# Mutating a nanobody against a Lactococcus DUF7674 protein

The target is a DUF7674 family protein from Lactococcus taiwanensis.

Target sequence: MINYDNANYVLINKFPKMREIYLEDEDYYEDLPYLFYESEFTPYIMKLIDTNSITQLKEVFEFIEKLLEMGDERLRTLVGVSVVESLFFENKFMENFEELSKLMGKHTLMEFHQCTDFKNRIENEQKK

Starting nanobody, numbered sequentially rather than by an antibody scheme: QVQLVESGGSLVQPGGSLRLSCAASGRTPSIYAMGWFRQAPGKEREFVAAIYLKWGLANYADSAKGRFTLSRDNTKNTVYLQMNSLKPDDTAVYYCAALPPEGASLDPDDFDYWGQGTQVTVSS

The predicted pose of the binder on its target:
């Protein structure tokens, strides 16, 4: 039972640090999962990279893969935009992508490929 | 709820310049793109320019290319439209708009949040 409507609860039940942050401003985040994932979960992932926390990064990418595989279309869009796109623009993440990709499942890798496709599309539109 | 506030609309002579600002305020949801539409009297609202906030990439209508520049303020939730070489045909109410992450295109129907508009008049 993983879908867009329970995306925040699935995240905070898995990661205690996310639960702490969520409960400090629950009314604000309750209806704004794009904001919560982008402003809190993605920076949490970047912190794990900065500290080379491989075991926790494995848990993170297993969680992301589960959301993309088992979630509904709206949840996949949420993860794609708020997490995957955001990581795509982090220089330190992309500098380590070869090693980090070894922790990713096929659905997560596909989302990163879609970021490249979107970039190419937007650049083509700008040439007009 | 997002509140978009435009400013900078004015009366200018042909060939002049204006800078429009749009600030998003309140406790804002995620915004994927921000941009500008305009509407002249008796005409439909038309796309002018929009910027994809994370990508930093702007898309311009043909009528704006080469004359208008869309940018954002990294320290504020604000976008700017620098309009140069203004023509009488640019006379319109300019509306700031925001595209949510669910939006599929830069079509006005996909923009969920709209400002009140700011008048730009280019008089001969």
């Amino acid at each position: 039972m993983i879908n867009y409507d329970n995306a925040n609860y699935v995240l905070i039940n898995k990661f205690p640090k996310m639960r702490e942050i969520y409960l400090e401003d629950e009314d604000y985040y309750e209806d704004l999962p794009y904001l919560f994932y982008e402003s809190e979960f993605t920076p949490y992932i970047m912190k794990l990279i900065d500290t080379n926390s491989i075991t926790q990064l494995k848990e993170v990418f297993e969680f992301i893969e589960k959301l993309l595989e088992m979630g509904d279309e709206r949840l996949r869009t949420l993860v794609g935009v708020s997490v995957v796109e955001s990581l795509f623009f982090e220089n330190k993440f992309m500098e380590n992508f070869e090693e980090l990709s070894k922790l990713m499942g096929k659905h997560t890798l596909m989302e990163f490929h879609q970021c490249t496709d979107f970039k190419n599309r937007i650049e083509n539109e700008q040439k007009k | 709820q997002v509140q978009l506030v435009e400013s900078g609309g004015s009366l200018v002579q042909p060939g002049g310049s204006l800078r429009l600002s749009c600030a998003a305020s309140g406790r804002t949801p995620s915004i994927y793109a921000m941009g500008w539409f305009r509407q002249a009297p008796g005409k439909e609202r038309e796309f002018v320019a929009a910027i994809y906030l994370k990508w930093g990439l702007a898309n311009y209508a043909d009528s704006a290319k080469g004359r208008f520049t869309l940018s954002r303020d990294n320290t504020k939730n604000t976008v700017y439209l620098q309009m140069n070489s203004l023509k009488p045909d640019d006379t319109a109410v300019y509306y700031c708009a925001a595209l949510p992450p669910e939006g599929a295109s830069l079509d006005p129907d996909d923009f969920d949040y709209w400002g009140q508009g700011t008048q730009v008049t280019v008089s001969s």

Every structure and effect on binding described here is computed, not measured.

## 1. K to V at position 54

With K to V at position 54, predicted binding is worse than for the starting design, our first baseline. This CDR2 lysine forms a salt bridge with target E85, hydrogen bonds to S86 and the V81 backbone, and rests against F89. The variant cannot be placed reliably, but a short, nonpolar valine would be unable to replace those polar bonds. Lysine stays.

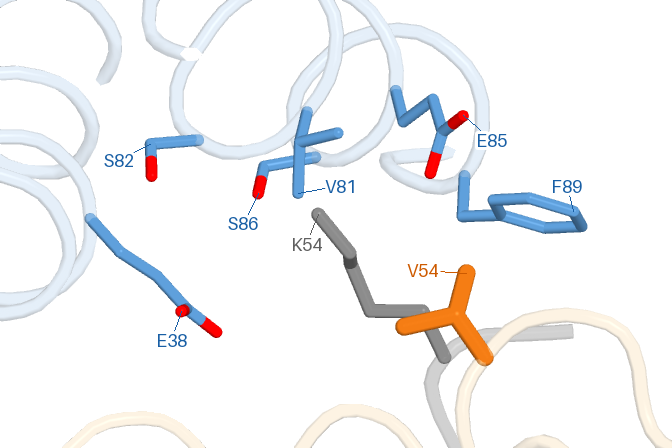
K (gray) to V (orange) at position 54, with target E38, V81, S82, E85, S86 and F89 in blue. These views use one predicted model apiece and draw its polar contacts as dashes; the description keeps to bonds found in a majority of the models.

## 2. K to Y at position 54

As I read the prediction, K to Y at position 54 is a loss for binding. Again, the pose is too uncertain to interpret. Tyrosine offers more reach than valine and a hydroxyl, yet neither residue is charged, which suggests that pairing with target E85 matters. The baseline is unchanged.

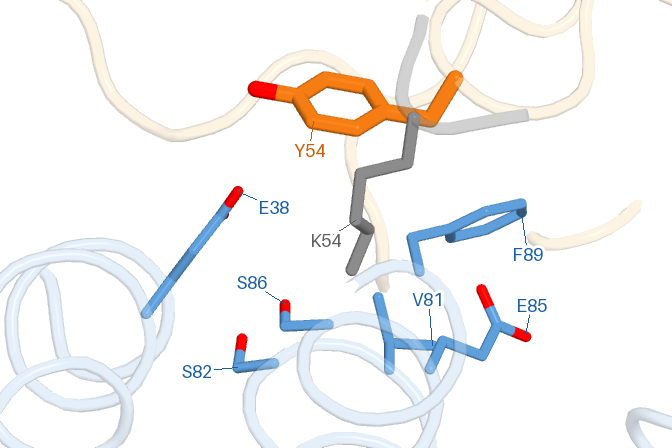
K to Y at position 54, with target E38, V81, E85, S86 and F89.

## 3. N to Y at position 59

The mutant with N to Y at position 59 is expected to bind about as well as the baseline. Both side chains only graze target E125, so the larger ring apparently finds little extra surface to cover. The mutation is not kept.

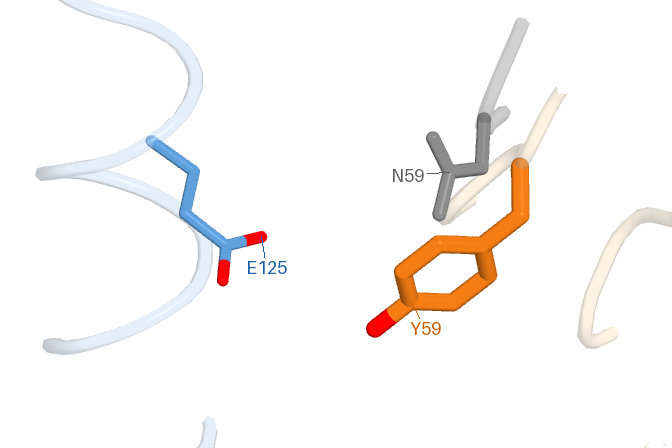
N to Y at position 59, with target E125.

## 4. A to R at position 104

A to R at position 104 is predicted to be beneficial for binding relative to the baseline. This CDR3 alanine has no lasting contact with the target, whereas arginine forms a salt bridge with target E73. Reaching an acidic partner plausibly explains the gain, and the variant becomes the baseline.

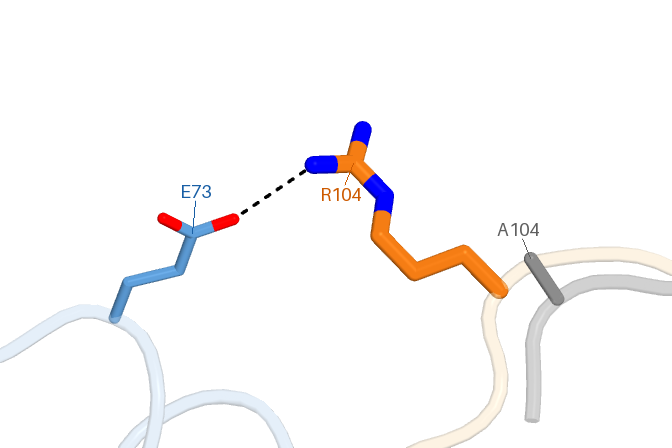
A to R at position 104, with target E73.

## 5. P to V at position 101

P to V at position 101 versus the baseline: weaker predicted binding. Proline lies against target Y34, and valine keeps that contact while adding V81. More contact evidently need not help. Proline's ring restricts the backbone and may hold CDR3 in a useful shape, and it remains in the baseline.

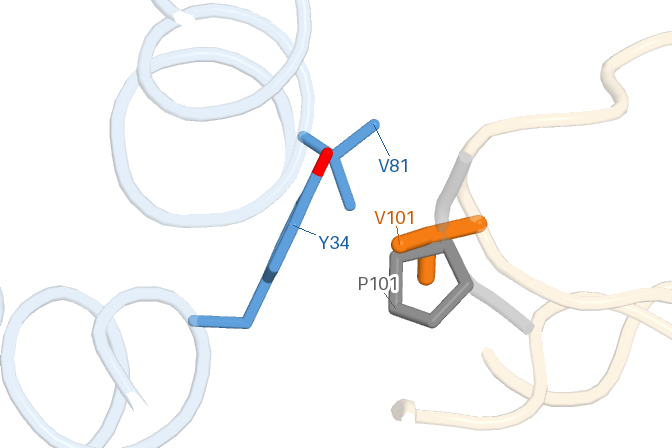
P to V at position 101, with target Y34 and V81.

## 6. W to K at position 55

Under the W to K mutation at position 55, modelled binding is far worse. Tryptophan hydrogen bonds to target E85 and fits against E85, F88, F89, C115, F118 and K119. The variant has no trustworthy pose, but a flexible, charged lysine is probably a poor substitute for a broad ring on this largely hydrophobic patch. Tryptophan stays.

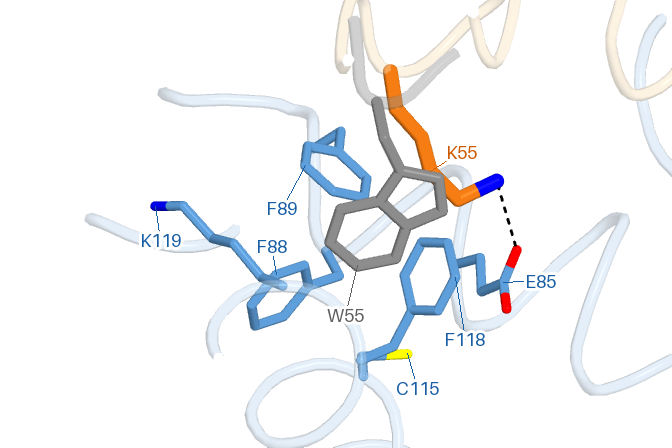
W to K at position 55, with target E85, F88, F89, C115, F118 and K119.

## 7. L to Q at position 57

The way I see it, L to Q at position 57 is a non-event for predicted binding. Leucine touches target K119, I122, E123 and Q126, while glutamine retains only I122. Nanobody A58 and N59 lose hydrogen bonds to target Q126 and E125, respectively. New packing of nanobody W55 against target I122 may compensate. The baseline keeps leucine.

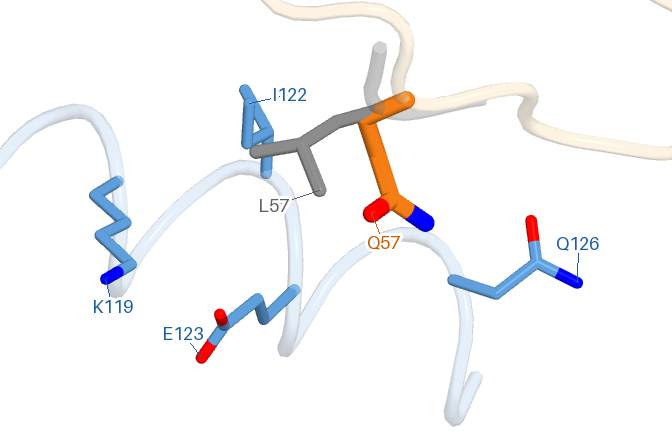
L to Q at position 57, with target K119, I122, E123 and Q126.

## 8. L to K at position 99

The mutant with L to K at position 99 is expected to bind more tightly than the baseline. Neither residue contacts the target consistently. Elsewhere, nanobody R104 gains packing against target F118, and the backbone of nanobody A58 loses its hydrogen bond to target Q126. An indirect effect on CDR3 is possible, though the contacts do not settle the cause. The mutation joins R104 in the baseline.

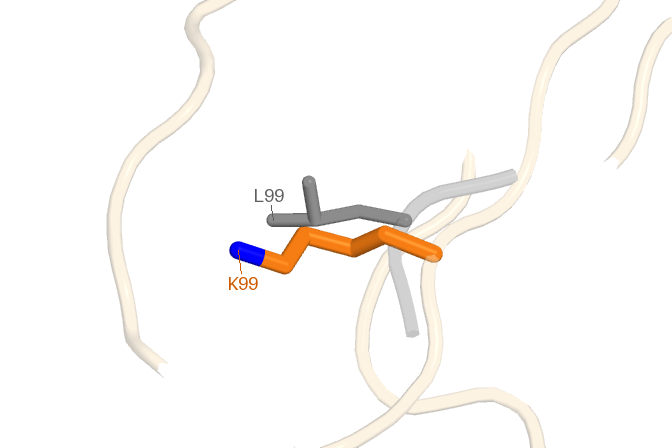
L to K at position 99, with no target residue near enough to draw.

## 9. K to R at position 54

Relative to the baseline, K to R at position 54 is predicted to benefit binding. In this background, lysine forms salt bridges with target E38 and E85, hydrogen bonds to S86 and touches F89. Arginine preserves all of these, adding a hydrogen bond to the target's V81 backbone and packing against E85 and S86.

Unlike valine and tyrosine, arginine retains the positive charge, and its broad guanidinium group probably serves more partners at once than lysine's amine. It is carried forward with K99 and R104.

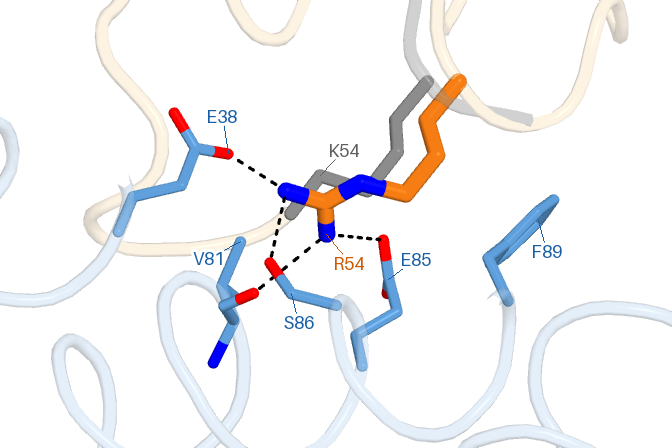
K to R at position 54, with target E38, V81, E85, S86 and F89.

## 10. P to I at position 101

P to I at position 101 versus the baseline: far weaker computed binding. Proline now sits against target Y34 and E38, with a backbone hydrogen bond to S82. Isoleucine adds packing against target V81 but gives up that bond. Nanobody E102 also loses its packing against target Y4, and nanobody Y113 its hydrogen bond to target Y34. As with valine, a branched side chain seems unable to replace proline's shaping of the loop, so proline stays.

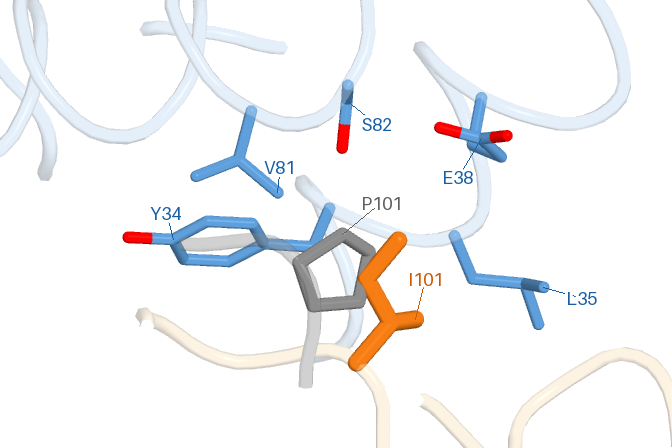
P to I at position 101, with target Y34, L35, E38, V81 and S82.

## 11. R to K at position 104

With R to K at position 104, predicted binding is much worse. In the current baseline, arginine's salt bridge is with target E85 rather than E73, and it lies against V81 and F118. Lysine keeps E85 and F118 but loses V81, which nanobody P101 picks up. Nanobody S30 and P101 lose interactions with target E38, as does nanobody P100 with target Y34. Charge alone appears insufficient, and arginine is retained.

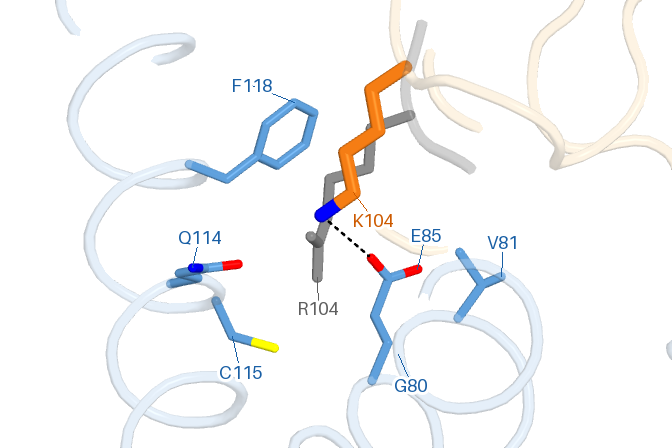
R to K at position 104, with target V81, E85 and F118 among its neighbors.

## 12. R to T at position 104

I read R to T at position 104 as a large loss for predicted binding. Threonine still touches target F118 but lacks the E85 salt bridge and V81 packing, presumably because it is neutral and short. The surrounding contacts change just as they do with lysine, suggesting that arginine helps seat other parts of the nanobody. The mutation is dropped.

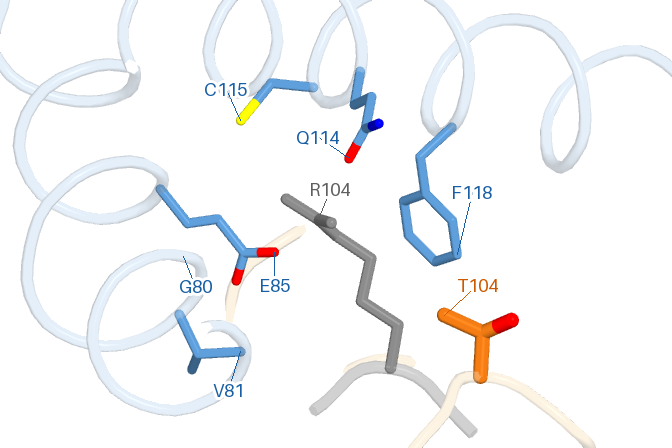
R to T at position 104, with target residues including V81, E85 and F118.

## 13. T to P at position 28

The mutant with T to P at position 28 is predicted to bind much as the baseline does. This CDR1 threonine has no stable target contact, and proline only brushes target Y28. Although nanobody P101 loses its packing against target E38, position 28 seems peripheral enough to tolerate the change. The baseline keeps threonine.

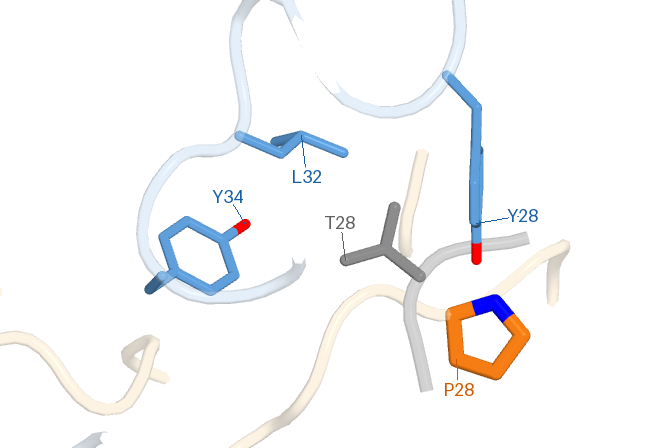
T to P at position 28, with target Y28, L32 and Y34.

## 14. R to Y at position 104

R to Y at position 104 is expected to be highly detrimental to binding relative to the baseline. Tyrosine scarcely reaches target E85, losing both the salt bridge and the packing against V81 and F118. Nanobody P29 and P101 gain contacts with target L32 and Y34, but nanobody Y52, R54 and L57 lose packing against target I122, S86 and E123, respectively. The rigid ring may shift how CDR2 sits. Arginine stays.

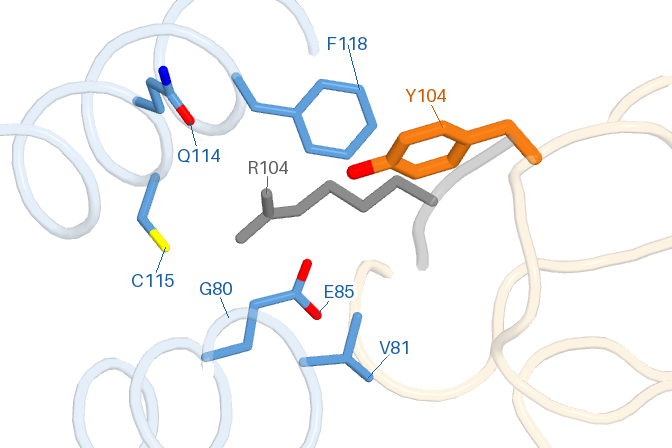
R to Y at position 104, with target residues including V81, E85 and F118.

## 15. Y to I at position 32

Y to I at position 32 versus the baseline: much weaker modelled binding. Tyrosine lies against target V81 and E85 and hydrogen bonds to E85. Isoleucine, shorter and without a hydroxyl, merely skims V81. Nanobody P101 gains target V81 but loses E38 and S82, while nanobody P100 loses target Y34. Both the ring and its polar tip probably matter, and tyrosine is kept.

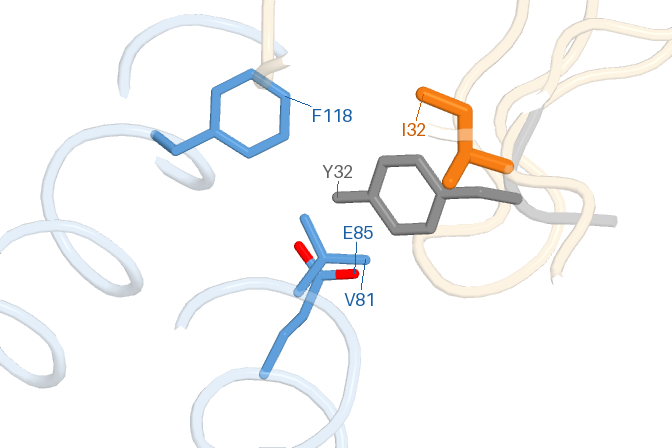
Y to I at position 32, with target V81, E85 and F118.

## 16. R to H at position 104

Under the R to H mutation at position 104, predicted binding is worse. Histidine keeps target F118, loses V81 and replaces the E85 salt bridge with a hydrogen bond. Nanobody P101 again trades target E38 and S82 for V81, and nanobody S30 loses its bond to target E38. A flat, polar ring may partly imitate arginine, though the contacts do not clearly explain why it costs less than lysine. The baseline stands.

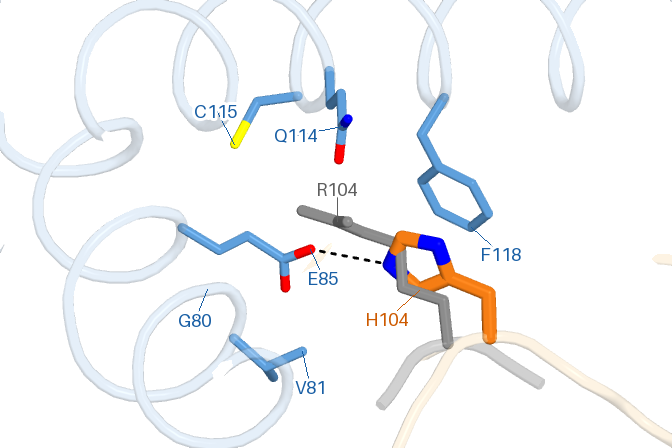
R to H at position 104, with target residues including V81, E85 and F118.

## 17. R to E at position 27

To my eye, R to E at position 27 is a loss for computed binding. Arginine rests against target Y28, whereas glutamate makes only glancing contact with Y28 and L32. Nanobody S30 loses its bond to target E38, and nanobody P101 its contacts with target E38 and S82. An aromatic face generally suits a cation better than an anion, which may contribute. Arginine remains.

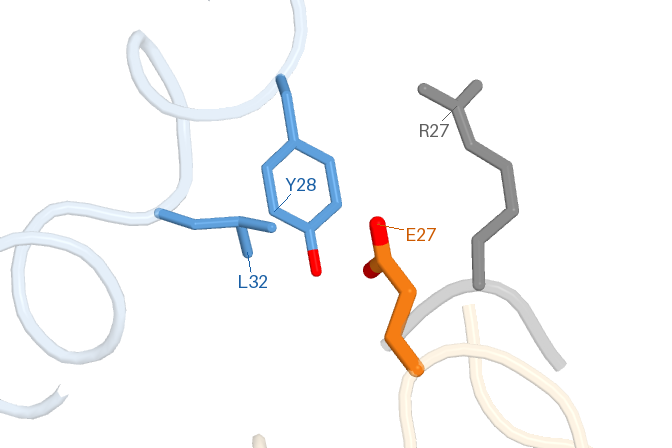
R to E at position 27, with target Y28 and L32 and the old nanobody overlaid on the new pose.

## 18. G to R at position 103

The mutant with G to R at position 103 is expected to bind far less tightly than the baseline. Glycine lightly touches target T77 and V81, while arginine finds no steady partner. Nanobody R27, W55 and P101 gain packing elsewhere, but S30, P100 and P101 lose interactions around target Y34 and E38. The loop may need glycine's small size or backbone freedom, and the mutation is discarded.

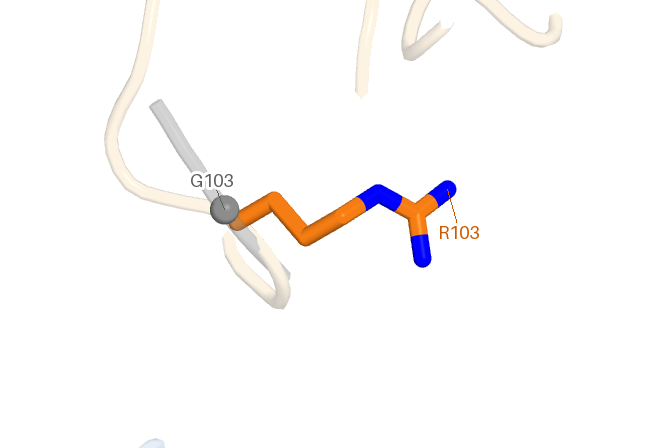
G to R at position 103, with the old nanobody overlaid on the new pose and no target residue near enough to draw.

## The resulting design and what the target favors

The best design combines K to R at position 54, L to K at position 99 and A to R at position 104. It is predicted to bind far better than the start, with a confidently modelled interface.

Final sequence: QVQLVESGGSLVQPGGSLRLSCAASGRTPSIYAMGWFRQAPGKEREFVAAIYLRWGLANYADSAKGRFTLSRDNTKNTVYLQMNSLKPDDTAVYYCAAKPPEGRSLDPDDFDYWGQGTQVTVSS

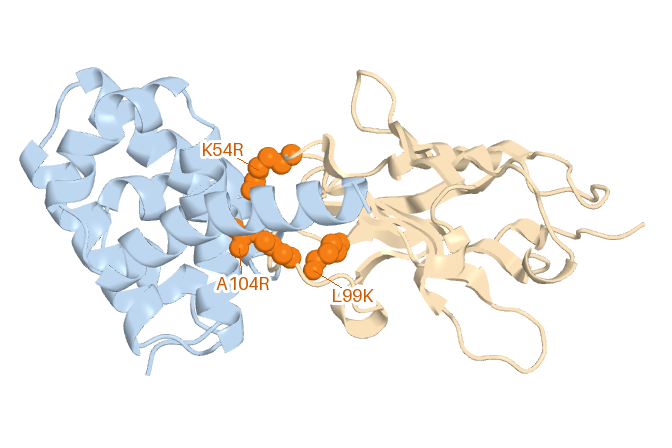
The final complex, with the target pale blue, the nanobody pale orange and the mutated side chains as orange spheres.

The predictions favor a nanobody that surrounds target E85 with side chains that combine polar bonding and packing. Arginine at position 54 bridges target E38 and E85, while arginine at 104 pairs with E85 and covers V81 and F118. Lysine does less well at both positions. Nanobody Y32 and W55 also hydrogen bond to target E85, with the tryptophan covering the hydrophobic patch around target F88, F89 and F118.

In CDR3, the predictions favor proline at 101, glycine at 103 and lysine at 99, possibly through their effects on loop shape. Positions 28, 57 and 59 tolerate the mutations tried without gaining from them. The changes to avoid are removing the charge at 54, reversing it at 27, replacing arginine at 104, giving up the rings at 32 or 55, and putting branched residues at 101 or a bulky one at 103.